# Editing a minibinder against a dehydratase

The target is a dehydratase from an Actinomycetota bacterium, possibly a single domain.

Target sequence: MTLISYCDLHVGLELPAQEFVFTRVDLIKYAGASGDFNVIHWNERVATEVGLPSVIAHGMLTMGTVIRVVTDWLGDPGKITSYSARFTRPIPVPDSDEGATIKVTAKITELLENNQAVISILAIHNDVTVLAKTVVTVTLAS

Starting binder: DEPFRFRIEYDPKDPGTPTVTLSGNSKAQKLMIVIMEVLSGKKYSREEVKEYFREALEELEKRKEDEEVKVVKKQLKILLRFLQ

Here is the predicted structure of the unmutated complex.
């Protein structure tokens, strides 16, 4: 894999887009792996009783999934110096094999001193943005 | 040079929409990104992840211990158990 050089970047450069799918089984696996067994991630009755549209994906699962649009491009996650996201919309995950699809795009929005670049990530589920102000700062080689 | 920081910020007017930020240029920062990816299903070799854990813990042992460092060390040790 070719390493990304700072001098090859420009504002507006788009990273390769990706799609990710969450199923109910994926949420169960994440709950087991992370220790986050909050009932809204696996019990539809309780999720709807508290005003959610259905069982929803974990926020941290979404962050860990979405960052792959950057890390797959970088090759080395150690180049990420900041990663921030605001959780604005739940991602309902239906009880189906089709699951919930998240479309993720990213682009360079700033080039900063010391070989740093700012990347903005857009995560969309059913034509709605589910993370706001999703921003990654990276430090690259020349 | 920059220590790892993990922050959750809540808007009092909208507590259901927190902002999560990870920052730093440290071994712990790298490891946290890797762990988030592994938990989300990305494949890393077991040996790679164990080395990243060792490097991050070694780095944290050299730092002045405060509450933030204690929390990060605890979280890293818990997550390492899932990599057995």
């Amino acid at each position: 894999m070719t390493l990304i050089s700072y001098c090859d970047l420009h504002v507006g450069l788009e990273l390769p887009a990706q799609e990710f799918v969450f199923t109910r089984v994926d949420l169960i696996k994440y709950a087991g792996a992370s220790g986050d067994f909050n009932v809204i991630h696996w019990n539809e009755r309780v999720a709807t009783e508290v005003g959610l549209p259905s069982v929803i994906a974990h926020g941290m699962l979404t962050m860990g999934t979405v960052i792959r649009v950057v890390t797959d491009w970088l090759g080395d996650p150690g180049k990420i110096t900041s990663y921030s996201a605001r959780f604005t919309r739940p991602i309902p995950v239906p009880d189906s094999d089709e699951g919930a699809t998240i479309k993720v795009t990213a682009k360079i929005t700033e080039l900063l001193e010391n070989n740093q670049a700012v990347i903005s990530i857009l995560a969309i589920h059913n034509d709605v943005t589910v993370l706001a102000k999703t921003v990654v700062t990276v430090t690259l080689a020349s | 040079d920059e220590p790892f920081r993990f922050r959750i910020e809540y808007d009092p007017k909208d507590p259901g929409t927190p902002t999560v930020t990870l920052s730093g240029n440290s071994k712990a920062q790298k490891l946290m990104i890797v762990i988030m990816e592994v938990l989300s299903g990305k494949k890393y070799s077991r040996e790679e992840v164990k080395e990243y854990f060792r490097e991050a813990l070694e780095e944290l042992e050299k730092r002045k211990e405060d509450e933030e460092v204690k929390v990060v060390k605890k979280q890293l040790k818990i997550l390492l158990r899932f990599l057995q």

All structures and binding outcomes here come from computation, and none has been measured.

## Helix 1 and the neighboring strand and loop

Mutant 1 carries S23E, M36E and E37D. Binder Ser23 touches target Ser82; Met36 lies against target Met60, Met63, Gly64 and Tyr83; Glu37 meets target Ile67, Arg68 and Thr71. Predicted affinity decreases sharply. No reliable pose emerges, plausibly because Glu36 brings charge into a hydrophobic patch.

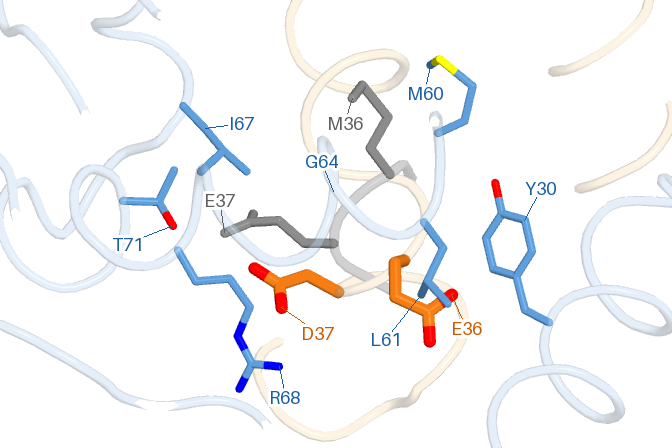
M36E and E37D overlaid on the earlier pose, with old side chains gray, new ones orange, and target residues including Met60 and Thr71 blue. Dashes in these pictures mark polar contacts in a single prediction; the text counts only contacts that most of the models share.

Mutant 2 combines G16S, S23Q and L39K. Binder Gly16 grazes target Phe87, Ser23 touches target Ser82, and Leu39 rests on target Tyr30 and Ala33. The predicted effect is positive, and this becomes the working design. The replacements keep those partners, and Lys39 adds target Ser34. Its longer reach may help, though no edit is isolated and binder Asp11 also gains a salt bridge to target Arg86.

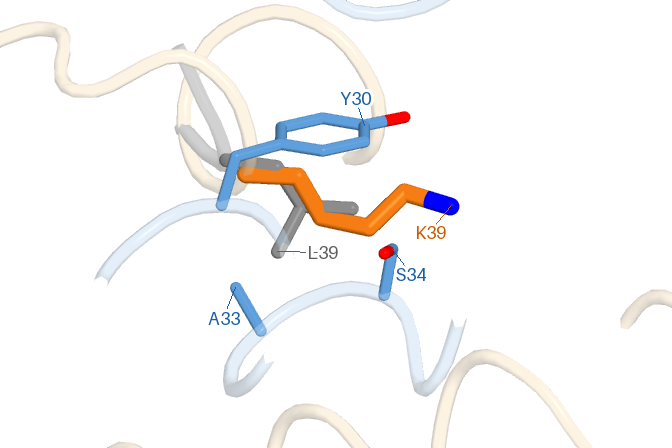
L39K beside target Tyr30, Ala33 and Ser34.

Mutant 3 tries T17I, K30R and M36L. Binder Thr17 hydrogen-bonds to target Arg86, Lys30 touches target Pro77, and Met36 covers target Met63, Gly64 and Tyr83. The calculation strongly disfavors it. Ile17 loses the hydrogen bonds, Arg30 pairs with target Asp76, and Leu36 trades target Tyr83 for Met60. These contacts alone do not identify the cause.

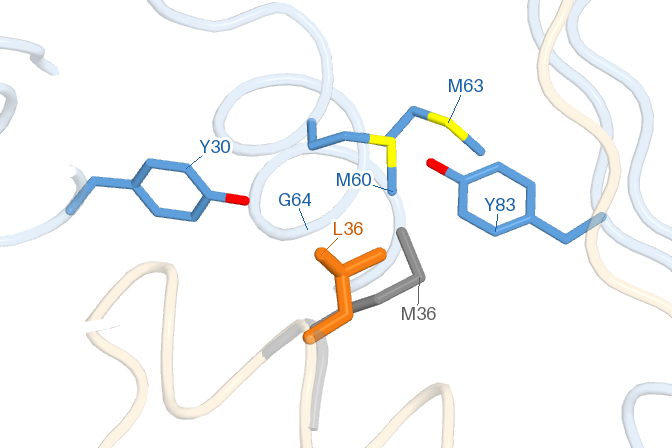
M36L among target Met60, Met63, Gly64 and Tyr83.

Mutant 4 introduces T19Y, T21S and I78L. Binder Thr19 leans on target Arg86, Thr21 hydrogen-bonds to target Ser84, and Ile78 skims target Gly32 through Gly35. The set is predicted to impair binding severely. The binder has no dependable placement; losing strand-favoring, β-branched threonines may loosen its pairing with the target.

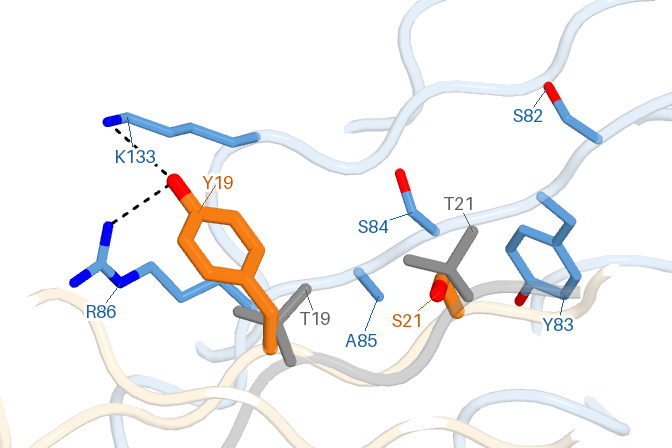
T19Y and T21S near target Ser84 and Arg86.

Mutant 5 makes Q29W, M36H and L79M. Binder Gln29 hydrogen-bonds to the backbone of target Thr81, Met36 covers the target's Met63 patch, and Leu79 touches target Ala33. The predicted effect is strongly negative. The pose is uncertain, but tryptophan may be too bulky and histidine too polar.

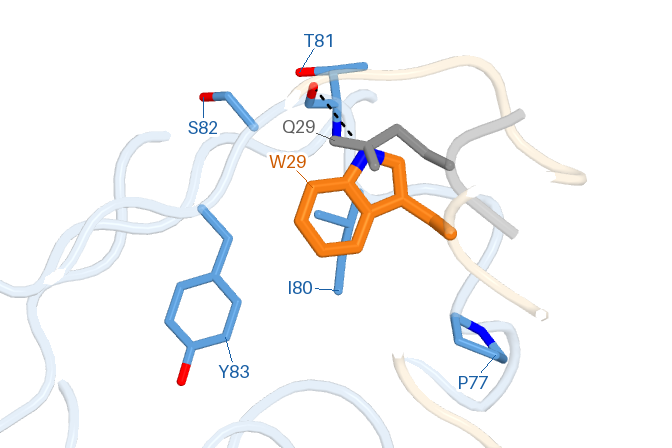
Q29W near target Ile80 and Thr81.

Mutant 6 carries Q29R, I33Q and E37A. Binder Gln29 contacts target Ile80 and Thr81, Ile33 sits against target Ile67 and Pro77, and Glu37 hydrogen-bonds to target Thr71. Predicted affinity decreases steeply. No convincing complex forms, perhaps because glutamine suits the nonpolar surface poorly and alanine cannot supply that hydrogen bond.

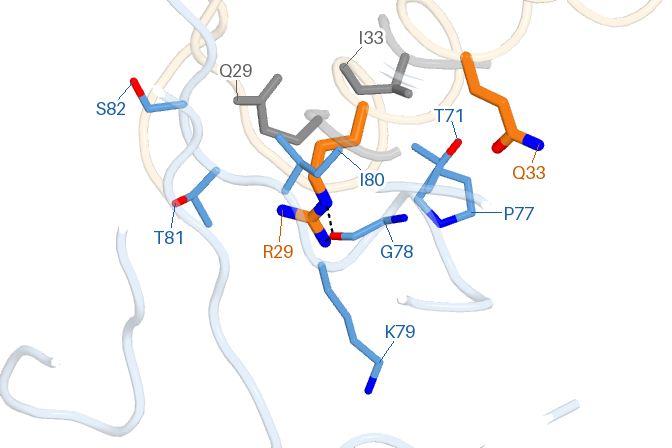
Q29R and I33Q near target Pro77, Ile80 and Thr81.

## Strand 2 and the contacts along the target helices

Mutant 7 combines V20Q, Q23L and G24F. Binder Val20 nestles against target Met60, Met63 and Phe87, Gln23 touches target Ser82, and Gly24 shares a backbone hydrogen bond with target Thr81. It is predicted to be highly deleterious. Without a trustworthy pose, a buried amide and a crowded glycine site are only possible explanations.

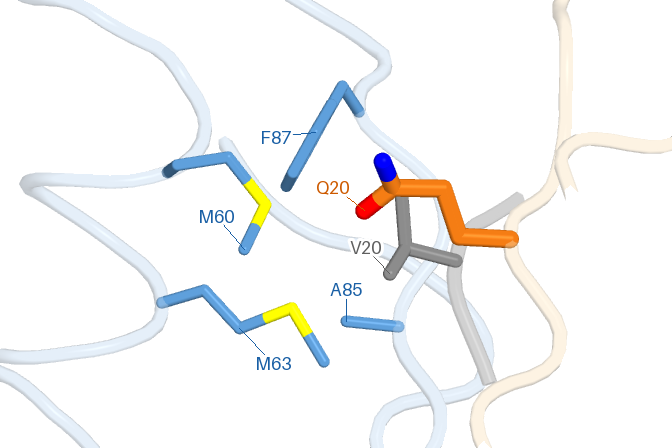
V20Q overlaid on the earlier pose, near target Met60, Met63 and Phe87.

Mutant 8 tries S16E, K42R and I78T. Binder Ser16 brushes target Phe87, Lys42 lies against target Arg68, and Ile78 skims the region around target Ser34. The calculation heavily disfavors it. Arg42 gains bonds to target Thr71 and Asp72 but approaches the like-charged Arg68. Thr78 has no stable partner and binder Leu79 loses target Ala33, so weaker helix 3 packing may contribute.

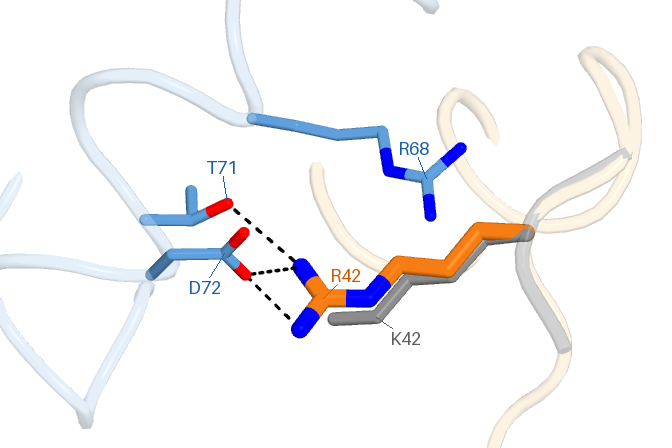
K42R beside target Arg68, Thr71 and Asp72.

Mutant 9 introduces T19D, G24H and E37Q. Binder Thr19 touches target Arg86, while Gly24 and Glu37 hydrogen-bond to target Thr81 and Thr71, respectively. Predicted affinity decreases greatly, and the pose is unresolved. Aspartate could attract arginine, but it favors strands poorly, and histidine may strain the loop.

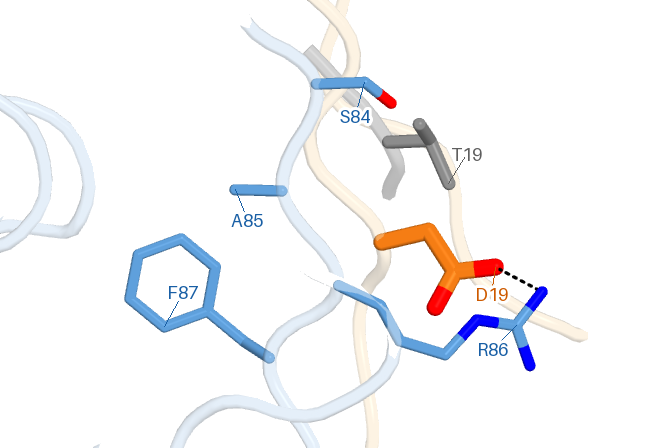
T19D near target Ser84 and Arg86.

Mutant 10 makes M36V, K39F and I78M. Binder Met36 covers the target's Met63 patch, while Lys39 and, faintly, Ile78 touch target Ala33 and Ser34. The predicted effect is very negative. No reliable placement results; valine, short and less suited to helices, may underfill the patch.

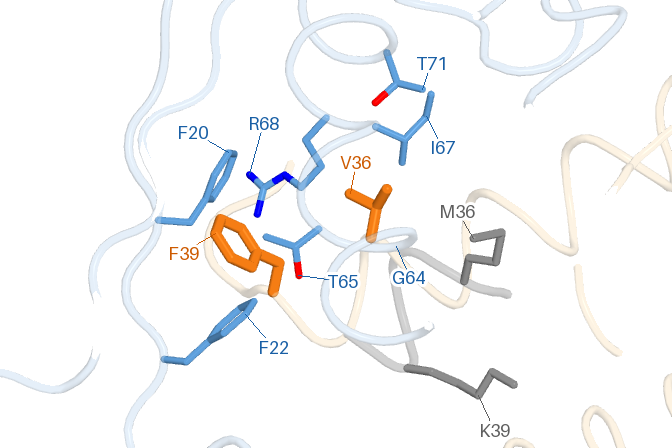
K39F and M36V overlaid on the earlier pose, with target Gly64, Thr65 and Arg68.

Mutant 11 carries T21V, M36L and E37R. Binder Thr21 hydrogen-bonds to target Ser84, Met36 covers target Met63, and Glu37 meets target Arg68 and Thr71. Binding is predicted to be badly impaired. The geometry is uncertain, but Arg37 may repel target Arg68, and valine lacks threonine's hydroxyl.

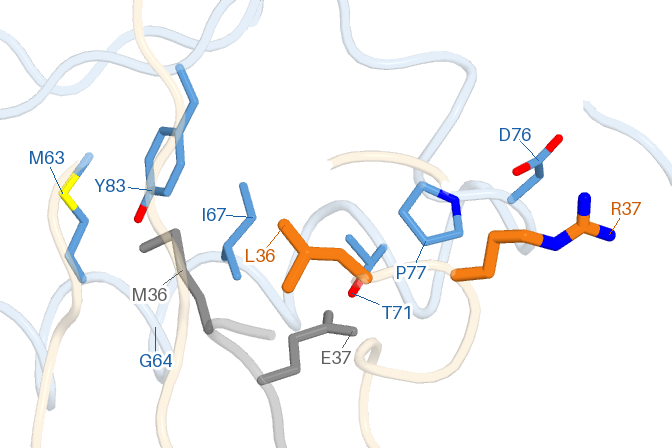
E37R and M36L overlaid on the earlier pose, near target Met63, Ile67 and Thr71.

Mutant 12 combines F6R, V20A and T21V. Binder Phe6 and Val20 both touch target Met60, and Thr21 hydrogen-bonds to target Ser84. It is strongly disfavored by the calculation. Neither Arg6 nor Ala20 holds target Met60, and Val21 loses the hydrogen bond, suggesting a weaker anchor for the sheet.

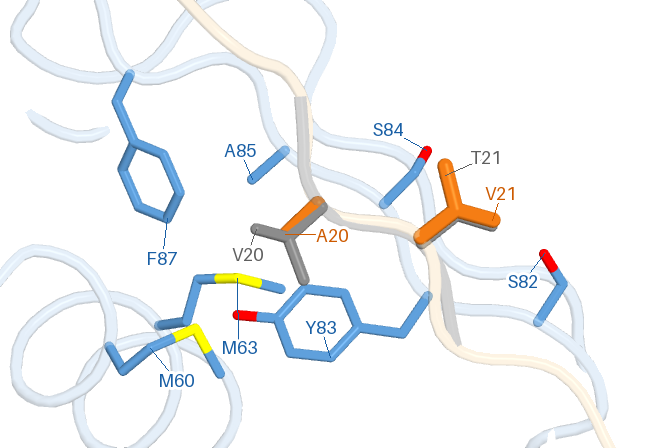
V20A and T21V near target Met60, Ser84 and Phe87.

Mutant 13 tries T17I, M36L and K42R. Binder Thr17 hydrogen-bonds to target Arg86, Met36 covers target Met63, Gly64 and Tyr83, and Lys42 touches target Arg68. Predicted affinity increases, and all three edits join the working design. Ile17 rests on target Arg86 and Thr88, and Leu36 exchanges target Tyr83 for Met60. Arg42 hydrogen-bonds to target Thr71 and forms a salt bridge with target Asp72.

Each edit appeared earlier in a disfavored mutant, so context matters. Mutant 3 differs only in carrying K30R instead of K42R, which suggests that Arg30 is costly, Arg42 helpful here, or both.

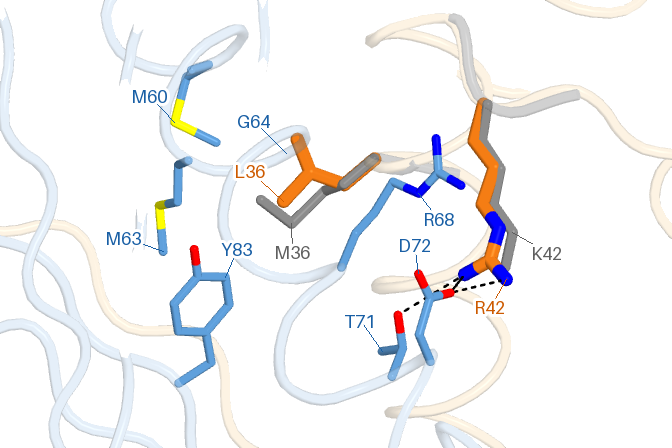
M36L and K42R with target Met60, Met63, Thr71 and Asp72.

## The start of helix 1 and the ends of strand 2

Mutant 14 introduces F6M, P18V and I33M. Binder Phe6 now lacks a consistent partner, Pro18 lies against target Phe87, and Ile33 touches target Pro77. The predicted effect is strongly negative. Met6 reaches target Met60, and Met33 target Ile67 and Tyr83. Val18 keeps the backbone hydrogen bond to target Phe87 but loses the packing, which may outweigh those gains.

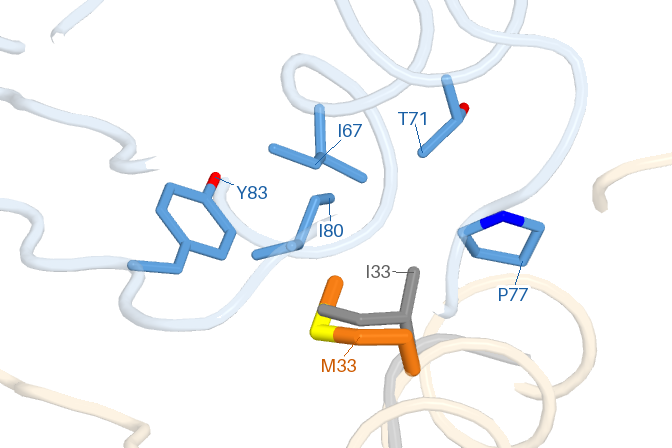
I33M among target Ile67, Pro77 and Tyr83.

Mutant 15 makes Q23S, A28L and I33M. Binder Gln23 touches target Ser82, Ala28 has no regular partner, and Ile33 meets target Pro77. It is predicted to be roughly neutral, so the working design stays. Ser23 keeps its partner, Leu28 finds none, and Met33 shifts to target Ile67, Ile80 and Tyr83. Methionine thus seems tolerable, pointing to the other edits in mutant 14.

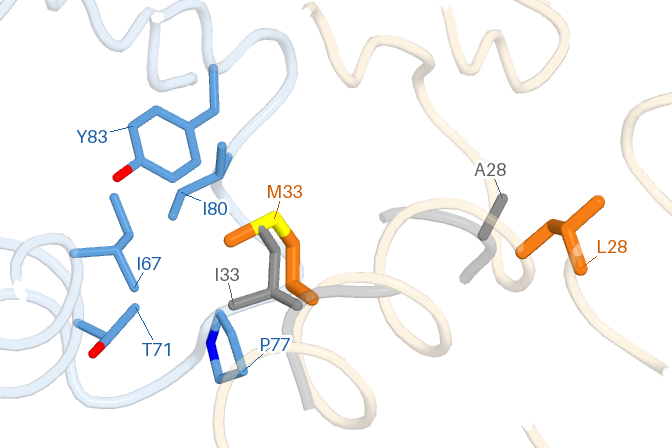
I33M and A28L with target Ile67, Ile80 and Tyr83.

Mutant 16 carries P18V, K30R and I33M. Binder Pro18 rests on target Phe87, Lys30 grazes target Asp76 through Gly78, and Ile33 touches target Pro77. Predicted affinity decreases sharply. Val18 again loses its packing, while Arg30 pairs with target Asp76. Both edits recur in disfavored mutants, so either may be responsible.

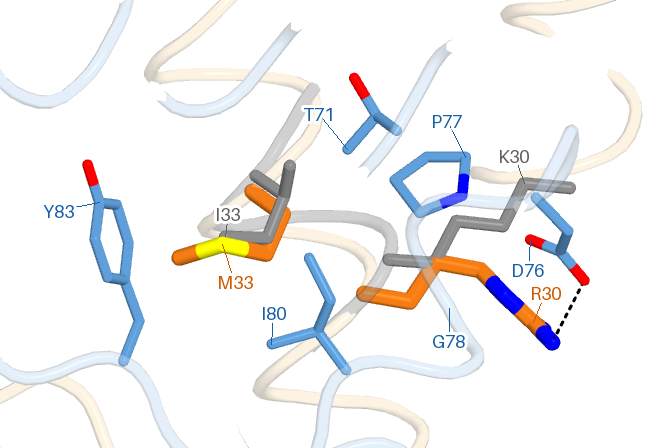
I33M and K30R near target Asp76, Pro77 and Tyr83.

Mutant 17 combines Q23S, N25K and S40A. Binder Gln23 touches target Ser82, Asn25 has no lasting contact, and Ser40 hydrogen-bonds to the backbone of target Leu61. The combination is predicted to be highly deleterious. Lys25 reaches target Thr81, and Ala40 still touches target Gly64 but loses the hydrogen bond, a plausible though unisolated cause.

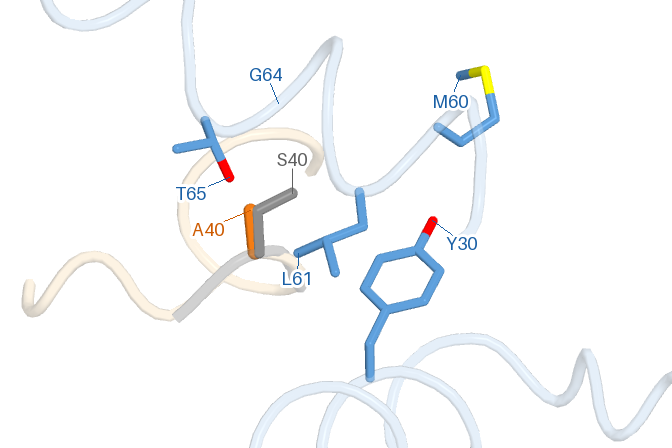
S40A beside target Leu61 and Gly64.

## What the target surface asks of a binder

The best design is mutant 13, which carries G16S, T17I, S23Q, M36L, L39K and K42R and is predicted to bind far better than the start.

Final binder: DEPFRFRIEYDPKDPSIPTVTLQGNSKAQKLMIVILEVKSGRKYSREEVKEYFREALEELEKRKEDEEVKVVKKQLKILLRFLQ

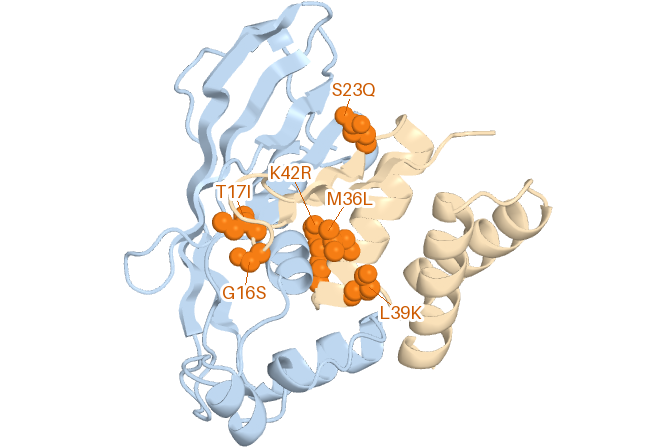
The final complex, with the target pale blue, the binder pale orange and side chains that differ from the start as orange spheres.

The predictions favor a binder strand paired along target Thr81 to Phe87. On the binder, that means Pro18 and Val20 for hydrophobic packing, threonines at 19 and 21, and glycine at 24.

On helix 1 they favor Gln29 near the target backbone, a nonpolar residue at 33, and leucine or methionine at 36 over target Met63 and Gly64. Polar contacts surround this patch: binder Glu37 to target Thr71, binder Ser40 to target Leu61, and the binder's loop residue Arg42 to target Asp72. Binder Lys39 and the hydrophobic Ile78, Leu79 and Phe82 cover the region around target Ala33.

The calculations disfavor combinations that put polar side chains at binder positions 20, 33 or 36, shrink Val20, replace Pro18, Gly24 or Glu37, remove the hydroxyl at 21 or 40, or add Arg30 despite its salt bridge. Because the edits come in groups, these single-position preferences remain inferences.